Designing a minibinder against an ABC transporter ATP-binding protein

A lone tryptophan follows a pair of prolines in a loop of this target, an ABC transporter ATP-binding protein from Actinomycetota. Nearby helices and loops mix hydrophobic and charged side chains. All structures and binding effects here are computed, not measured, and may be mistaken.

Target sequence: MLTEVGFAVAPGEVIGIVGPNGAGKTTLLRTLAGLARPRMGTVVVGGRDLHAVSPRRRARLVALVGQDEQPPDELCAGDVVALGRTPYLPPWGAGSPAERRAIESALRAVDLDGFADRPVRRMSGGERQRVLLARALAQASPLLLLDEPTNHLDITHRLALLDLVRGLDRTVVVALHDLTLADRYCDRVLVVHDGVASALRPPAEALRPEILAAVFGVRAARVRHPETGTTHLLLEPDSPGRPAADGSGPDRPPS

Starting binder, 63 residues: MIEEKYLESKRIILYFTEFGLGDFENAEKIVEKIYKKAVKKYPDDPDLAFKYMFYLLHKKYFG

A model of the two together, with the target as the first chain:
């Protein structure tokens, strides 16, 4: 799938991975998580090659929230979060005050303070997604990987989740379908197209109109908000005749 | 159901093995073996079978 990928991420950066469906985003994330072996090179986190360490050690170095992952309905939120602590605990370890504080701290970090005893089945989709994020945070790993974490969320919950992620002050790599979210919430962006990954660049460079037209088949402009001065990425349908990235009968804009 | 409780426990153990321990490659084989042992040992006590599944899983990965 991906043949040559090389980049380094600074501590505390939020990195976006974007690309058409089927371009290799999930494969890249699984490779970064140590769950798929890279074709060439290594994945190094905290000075350790992820493929040279046990699953327990890997879980201390990287945490993954998978695409379409759902917490088990049979558990309370605190139980799901506690699974993130297992790399640090023996099987007979009783809950200690320190471990309870770690679980509560992770829940507080995702605005679910007081949810430890809340059954998952009684939680909204947005709350469940935050529980998965809290489980990943409880691993206390230097790297957090999120595979399309805003899928199945309405617009309000999507923005709130990404705002929360940006405020975590954690090193994050997030795969996003929505280019405007990547532009708005990520420090740097990597574009994956036809199994090839771009260099890692700031959104203004990675998401230039000519790149968006060539890779995604969309027309783009950057517009400055007249009151705030903030630059926003505006997307429109492209000209007729441009193929869709996935090839499943492109929607042509009515012109 | 007792049968539904055993299956729920199996799903939780599989979820944990994959996402908590990060072993997607071997998870199904390991969990199936653990599940069979636990059901055989505690055929009328799904809560105790679940605890036993978790004990076996932890022993497998952490010794």
């Amino acid at each position: 799938m991906l043949t040559e990928v090389g980049f380094a991420v600074a501590p505390g950066e939020v990195i976006g991975i974007v690309g058409p469906n089927g371009a290799g985003k999930t494969t890249l994330l699984r490779t970064l998580a140590g769950l798929a072996r890279p074709r060439m090179g290594t994945v190094v986190v905290g000075g350790r090659d992820l493929h040279a360490v046990s699953p327990r050690r890997r879980a201390r170095l990287v945490a993954l929230v998978g695409q379409d992952e759902q917490p088990p309905d049979e558990l309370c939120a605190g139980d799901v979060v506690a699974l993130g602590r297992t790399p640090y605990l023996p099987p007979w370890g009783a809950g200690s005050p320190a471990e309870r504080r770690a679980i509560e701290s992770a829940l507080r970090a995702v605005d679910l303070d007081g949810f430890a005893d809340r059954p998952v089945r009684r939680m909204s989709g947005g709350e469940r997604q935050r529980v998965l994020l809290a489980r990943a945070l409880a691993q206390a790993s230097p790297l957090l990987l999120l595979d399309e974490p805003t899928n199945h969320l309405d617009i309000t919950h999507r923005l709130a989740l990404l705002d929360l992620v940006r405020g975590l002050d954690r090193t994050v790599v997030v795969a996003l379908h929505d280019l405007t979210l990547a532009d708005r919430y990520c420090d740097r962006v990597l574009v994956v197209h036809d199994g090839v990954a771009s260099a890692l660049r700031p959104p203004a460079e990675a998401l230039r109109p000519e790149i968006l037209a060539a890779v995604f088949g969309v027309r783009a402009a950057r517009v400055r908000h007249p009151e705030t001065g903030t630059t926003h990425l505006l997307l429109e349908p492209d000209s007729p005749g441009r193929p869709a990235a996935d090839g499943s009968g492109p929607d042509r804009p009515p012109s | 159901m007792i049968e539904e409780k055993y299956l729920e426990s199996k799903r939780i153990i599989l979820y944990f093995t994959e996402f908590g321990l990060g072993d997607f490659e071997n998870a199904e084989k390991i969990v199936e073996k653990i599940y069979k042992k636990a059901v055989k040992k505690y055929p009328d006590d799904p809560d105790l079978a679940f605890k036993y599944m978790f004990y076996l899983l932890h022993k497998k990965y952490f010794g």

Every replacement is made in the binder, and each design is compared with the parent sequence, the best so far. The starting binder cannot be placed on the target with confidence.

What verdict would you give F16E? Unfavourable; predicted binding goes down. A charge replaces an aromatic ring in the binder's first helix, but neither version docks reliably, so contacts cannot explain the drop.

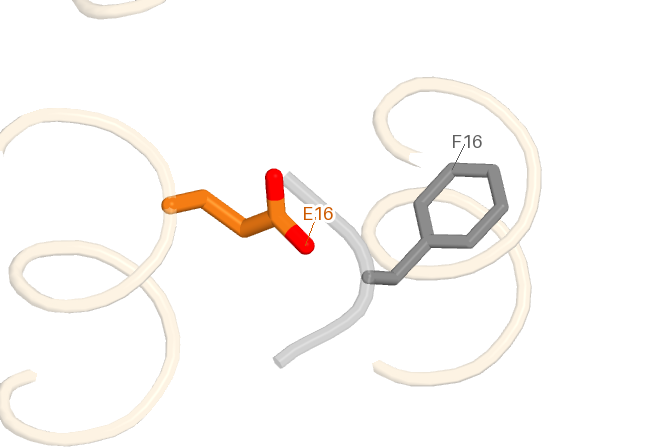
F16E, with the old binder laid onto the new pose, shows the old side chain in gray and the new in orange, with no target residue (blue in other close-ups) near enough to draw. In every panel, a dashed line is a polar contact in that particular model; a bond that most other predictions lack is treated as absent in the text.

What is the expected effect of F19Y on binding? Essentially none. This first-helix ring gains a hydroxyl, the placement stays uncertain, and the parent sequence stands.

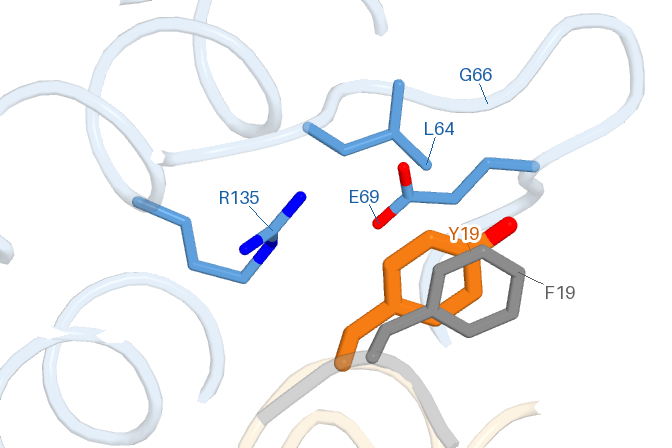
F19Y is shown with target L64, G66, E69 and R135.

Will F16V+F19Y+F50Y bind the target worse? No, better, by prediction, and it becomes the parent sequence. A defined interface appears. Binder V16 rests against target L83 and T86, a good match for a small hydrophobic side chain. Binder Y19 lies against target E69 and forms a backbone hydrogen bond with R135, while Y50, in the binder's third helix, makes no lasting contact. F19Y alone changed little, but no single replacement can be credited.

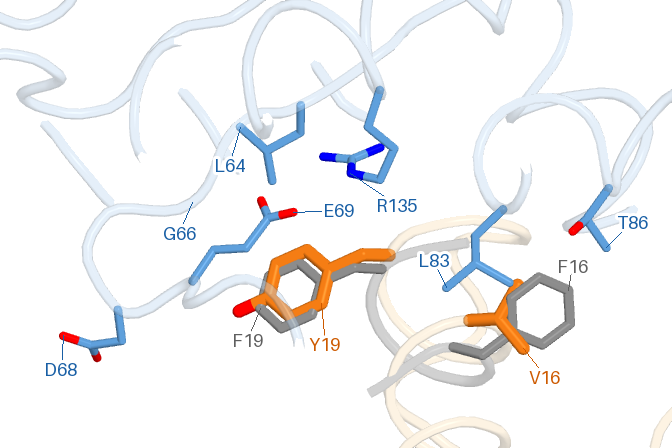
F19Y and F16V are shown with target E69, L83, T86 and R135.

How would you judge F62V? Neutral; predicted binding is flat, and the parent sequence stays. In the binder's third helix, F62 touches target R56, P87, L89 and P90, whereas valine reaches only R56. The ring's extra reach seems dispensable.

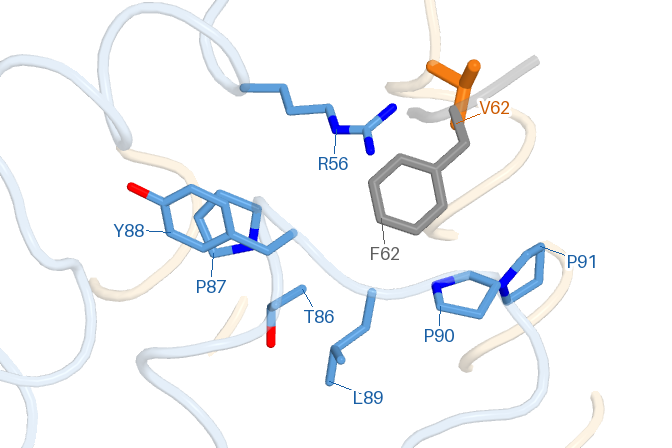
F62V is shown with target R56, P87, L89 and P90.

What should I12M+Y55F+F62T do to binding? It is expected to diminish it, and the pose becomes uncertain. In the parent sequence, binder I12 meets target L75, binder Y55 grazes target P91, and binder F62 lies along the proline-rich loop. A more flexible side chain at 12, a lost hydroxyl at 55 or a polar group at 62 could each contribute.

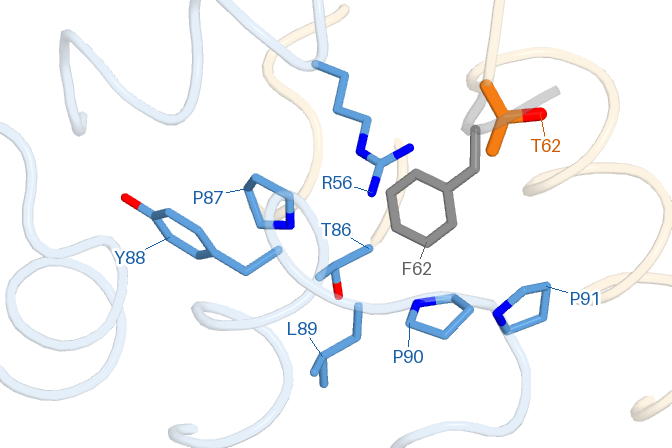
F62T is shown with target R56, P87, L89 and P90.

Is Y15H going to bind worse? Yes, far worse, the prediction says. Y15, in the binder's first helix, hydrogen-bonds to target E69 and R135 while nestling against them and against P72 and L83. With histidine, no reliable pose remains. The shorter ring probably cannot reach the polar partners while covering the hydrophobic ones.

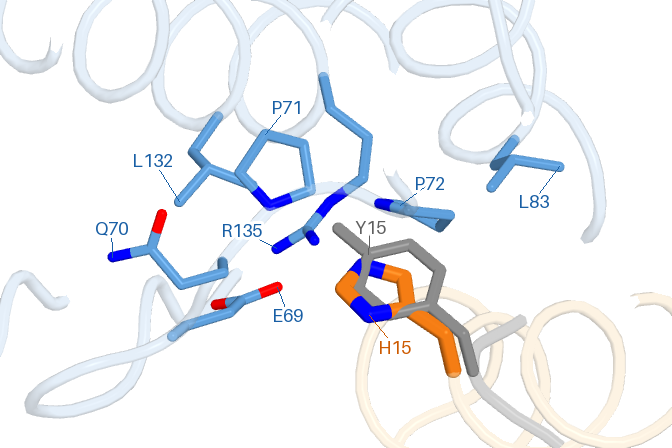
Y15H is shown with target E69, P72, L83 and R135.

What is your verdict on Y15E? Strongly unfavourable; predicted binding falls steeply, and docking is unreliable. Glutamate might pair with target R135, but it would also bring negative charge toward E69 and offer P72 and L83 no ring.

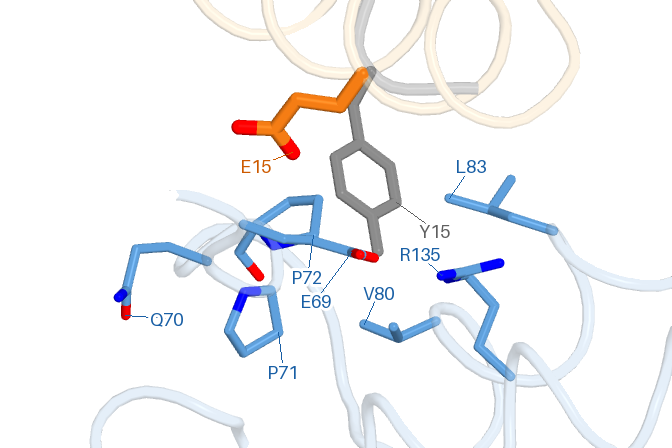
Y15E, laid onto the parent sequence's pose, is shown with target E69, P72, L83 and R135.

In brief, what effect should R11A have? It is expected to diminish binding greatly. R11, in the binder's first helix, forms a salt bridge with target E74. Alanine has neither the charge nor the reach, and the pose loses definition, suggesting that this pairing helps anchor the helix.

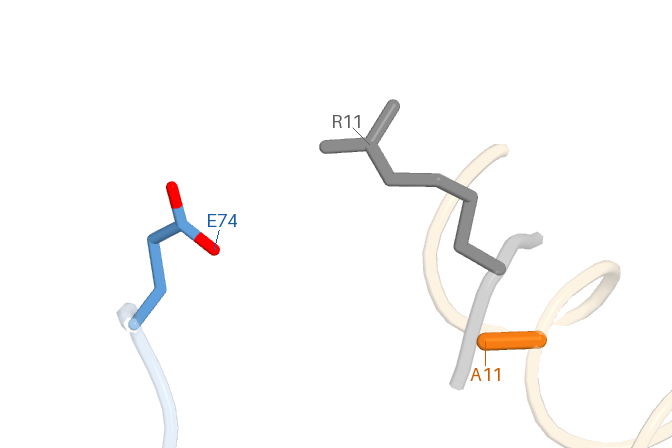
R11A is shown with target E74.

Does H58F bind worse? Yes, much worse in the model, with no dependable placement. H58, in the binder's third helix, hydrogen-bonds to the backbone of target L89 and sits against L89, P90 and P91. Phenylalanine keeps a ring but cannot make that bond, which is probably the costly loss.

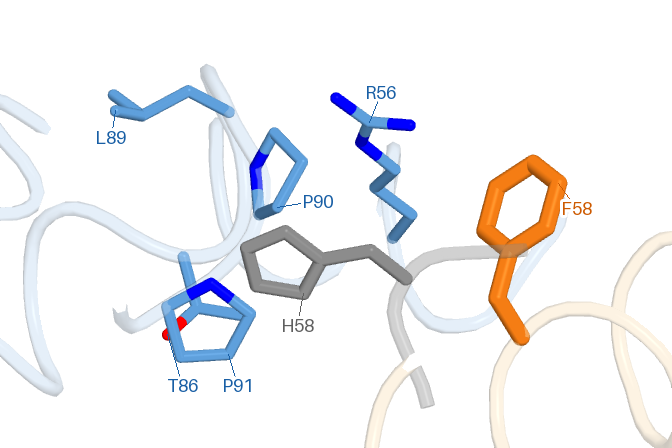
H58F is shown with target L89, P90 and P91.

How would you rate Y19H? Unfavourable; predicted binding goes down. The parent sequence's contact with target E69 and backbone hydrogen bond with R135 give way to an uncertain pose. Histidine keeps the same backbone, so its smaller, more polar ring is the likelier cause.

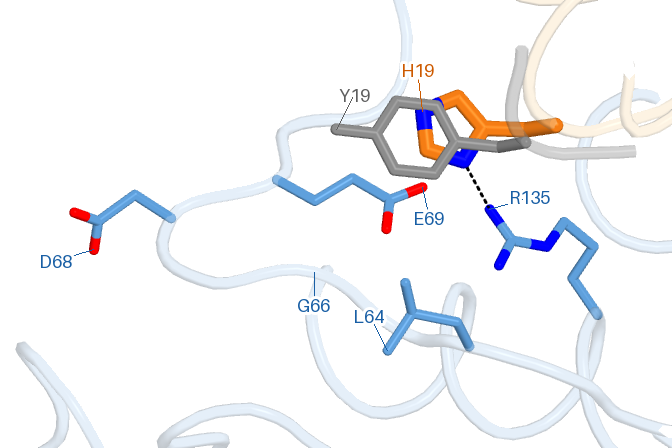
Y19H is shown with target L64, E69 and R135.

What is Y15W expected to do? Diminish binding sharply, leaving no trustworthy pose. Tryptophan offers ample surface for target P72 and L83, but it is bulkier and lacks the hydroxyl suited to E69 and R135. With histidine and glutamate also faring badly, the position appears to need tyrosine's particular shape and chemistry.

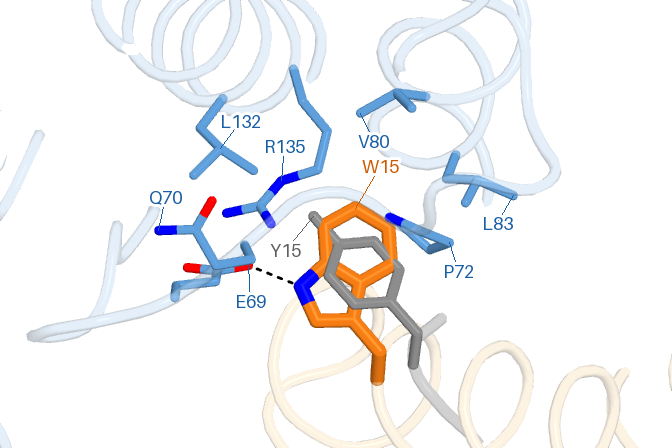
Y15W is shown with target E69, P72, L83 and R135.

Will E8T+F24V+Y50M bind worse? Yes, far worse by prediction, and its placement is unresolved. In the parent sequence, binder E8 touches target E74 despite their like charges, the binder's loop residue F24 meets target L35, and binder Y50 has no steady partner. Any relief of repulsion may be outweighed by lost packing or a disturbed fold, but the effects cannot be separated.

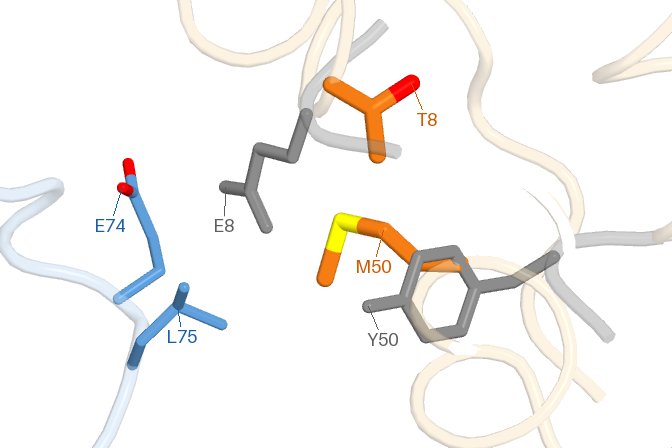
E8T and Y50M are shown with target E74 and L75.

What verdict does E18K earn? Favourable; predicted binding goes up, and this becomes the parent sequence. Neither glutamate nor lysine at this first-helix position holds a contact with the target, although binder F24 gains one with target L64. The charge reversal may act indirectly; the contacts do not settle how.

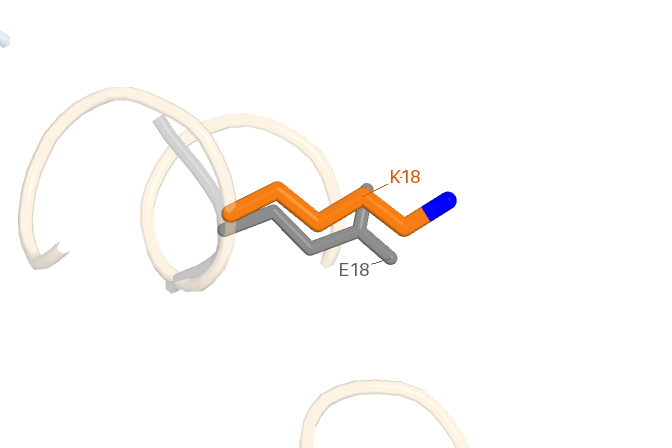
E18K is shown with no target residue near enough to draw.

What effect would you expect from D23L? It is predicted to diminish binding. D23, in a binder loop, touches target P55, and leucine does not maintain that contact. Binder V16 and L21 lose target T86, which binder F62 picks up, and binder G22 loses its backbone hydrogen bond with target R58. Aspartate may help set the loop's shape.

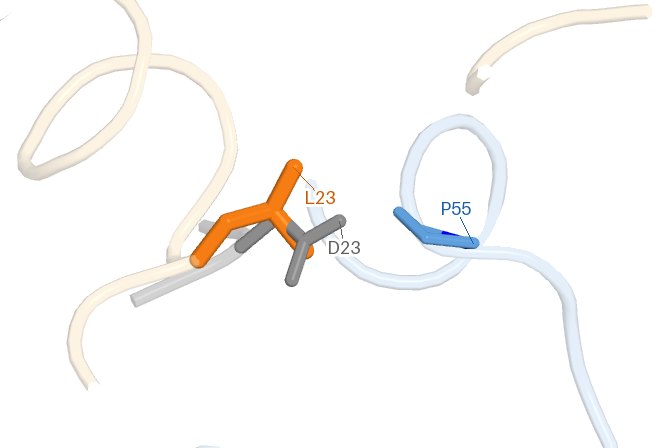
D23L is shown with target P55.

Is L21N a worse binder? Yes, far worse, as modelled. L21, at the end of the binder's first helix, fits against target R56, T86 and P87. With asparagine the binder cannot be placed reliably, plausibly because a polar amide substitutes poorly for leucine's hydrophobic branch.

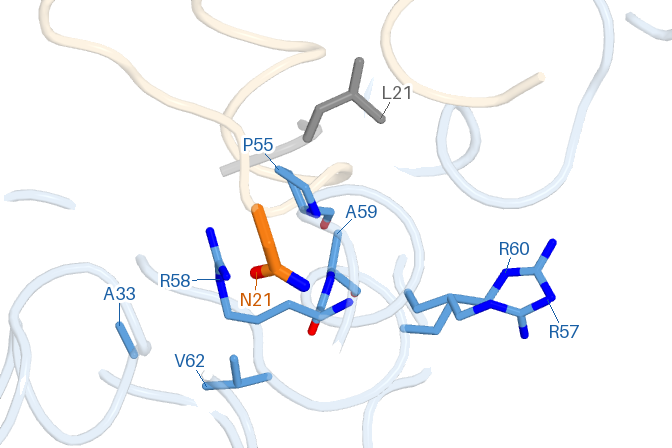
L21N, laid onto the parent sequence's pose, is shown with target P55, R57, R58 and A59.

And your verdict on L21Y? Strongly unfavourable; predicted binding drops steeply. Tyrosine keeps target T86 but loses R56 and P87. Binder Y15 gains target P71 and binder Y19 settles against R135, yet binder V16, F54 and F62 lose target T86, L83 and P87, respectively. Taken with asparagine, this suggests that the spot needs both leucine's size and its nonpolar character.

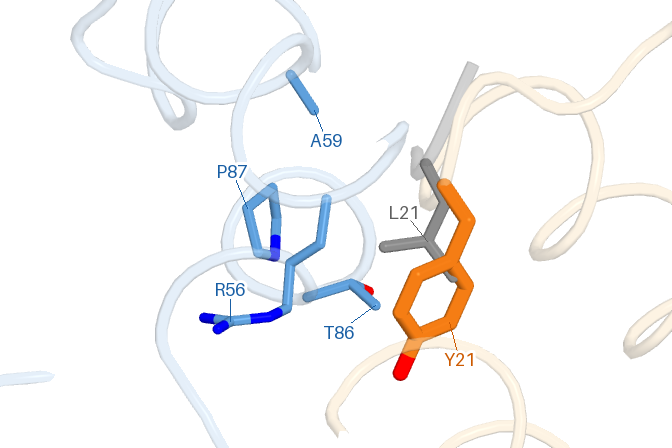
L21Y is shown with target R56, A59, T86 and P87.

What should Y19E do to binding? It is expected to diminish it greatly. Glutamate keeps the contact with target E69 and the backbone hydrogen bond with R135, but puts a like charge beside E69, a probable source of repulsion. Binder F24 and F54 also lose target L64 and L83, respectively, while binder F62 gains T86. As with histidine, losing the large ring may matter too.

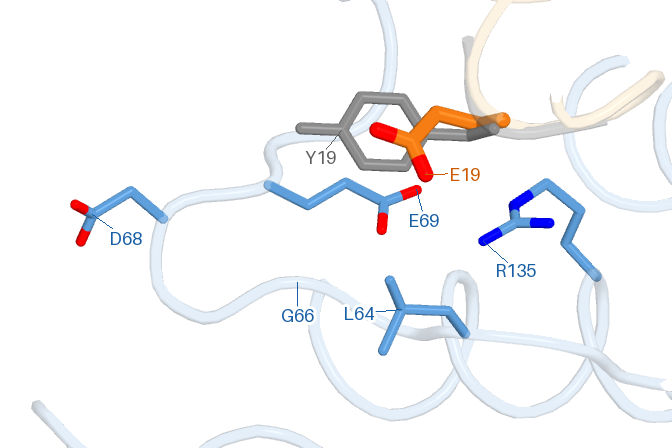
Y19E is shown with target L64, E69 and R135.

Is G20V going to bind worse? No, far better, according to the prediction, and it is carried forward. G20, in the binder's first helix, only brushes target A59, L83, P87 and Q139, whereas valine sits firmly against P87. Binder I12 gains target L83, and binder F62 gains T86. In exchange, binder Y15 stops leaning on target R135 while keeping its hydrogen bond, binder L21 leaves T86, and binder G22 loses its backbone bond with target R58. Valine probably fills a hydrophobic gap that glycine leaves open.

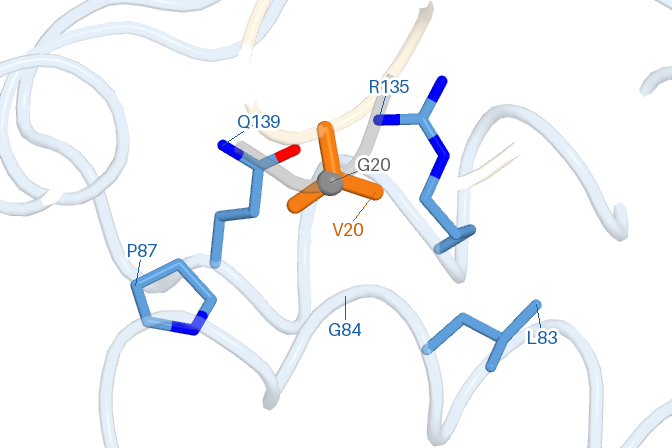
G20V is shown with target L83, G84, P87, R135 and Q139.

The best design overall is F16V+E18K+F19Y+G20V+F50Y, which has a confidently modelled interface and is predicted to bind far better than the start.

Final sequence: MIEEKYLESKRIILYVTKYVLGDFENAEKIVEKIYKKAVKKYPDDPDLAYKYMFYLLHKKYFG

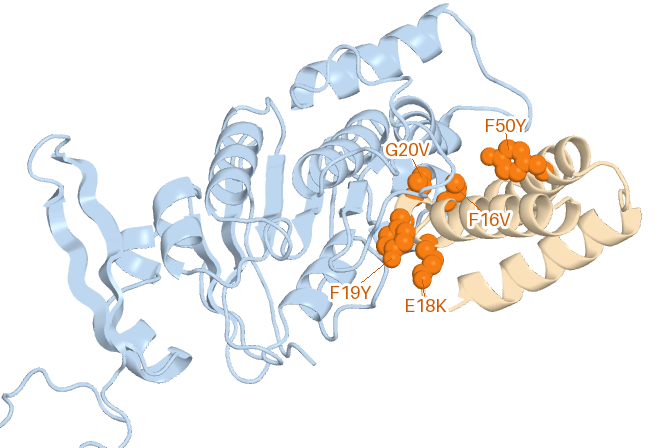
The whole final complex shows the target in pale blue, the binder in pale orange and the side chains that differ from the start as orange spheres.

The predictions favor a binder whose first helix combines specific polar pairings with compact hydrophobic side chains. Position 11 wants a positive charge for target E74, position 15 a tyrosine bonding to target E69 and R135, and position 19 a large neutral ring beside E69. Binder I12, V16 and V20 cover the target patch formed by L75, L83, T86 and P87. Leucine is favored at 21, which in the final model forms a backbone hydrogen bond with target R58. Aspartate at 23 and lysine at 18 are preferred, perhaps for indirect reasons.

The binder's third helix meets the proline-rich loop, with Y55 against target P91 and W92, and H58 supplying a ring that hydrogen-bonds to the backbone of target L89. Position 62 tolerates a smaller hydrophobic side chain. The predictions discourage negative charge near target E69, loss of the hydrogen bonding at binder positions 15 and 58 or the salt bridge at 11, a polar or oversized residue at 21, and an unfilled space at 20.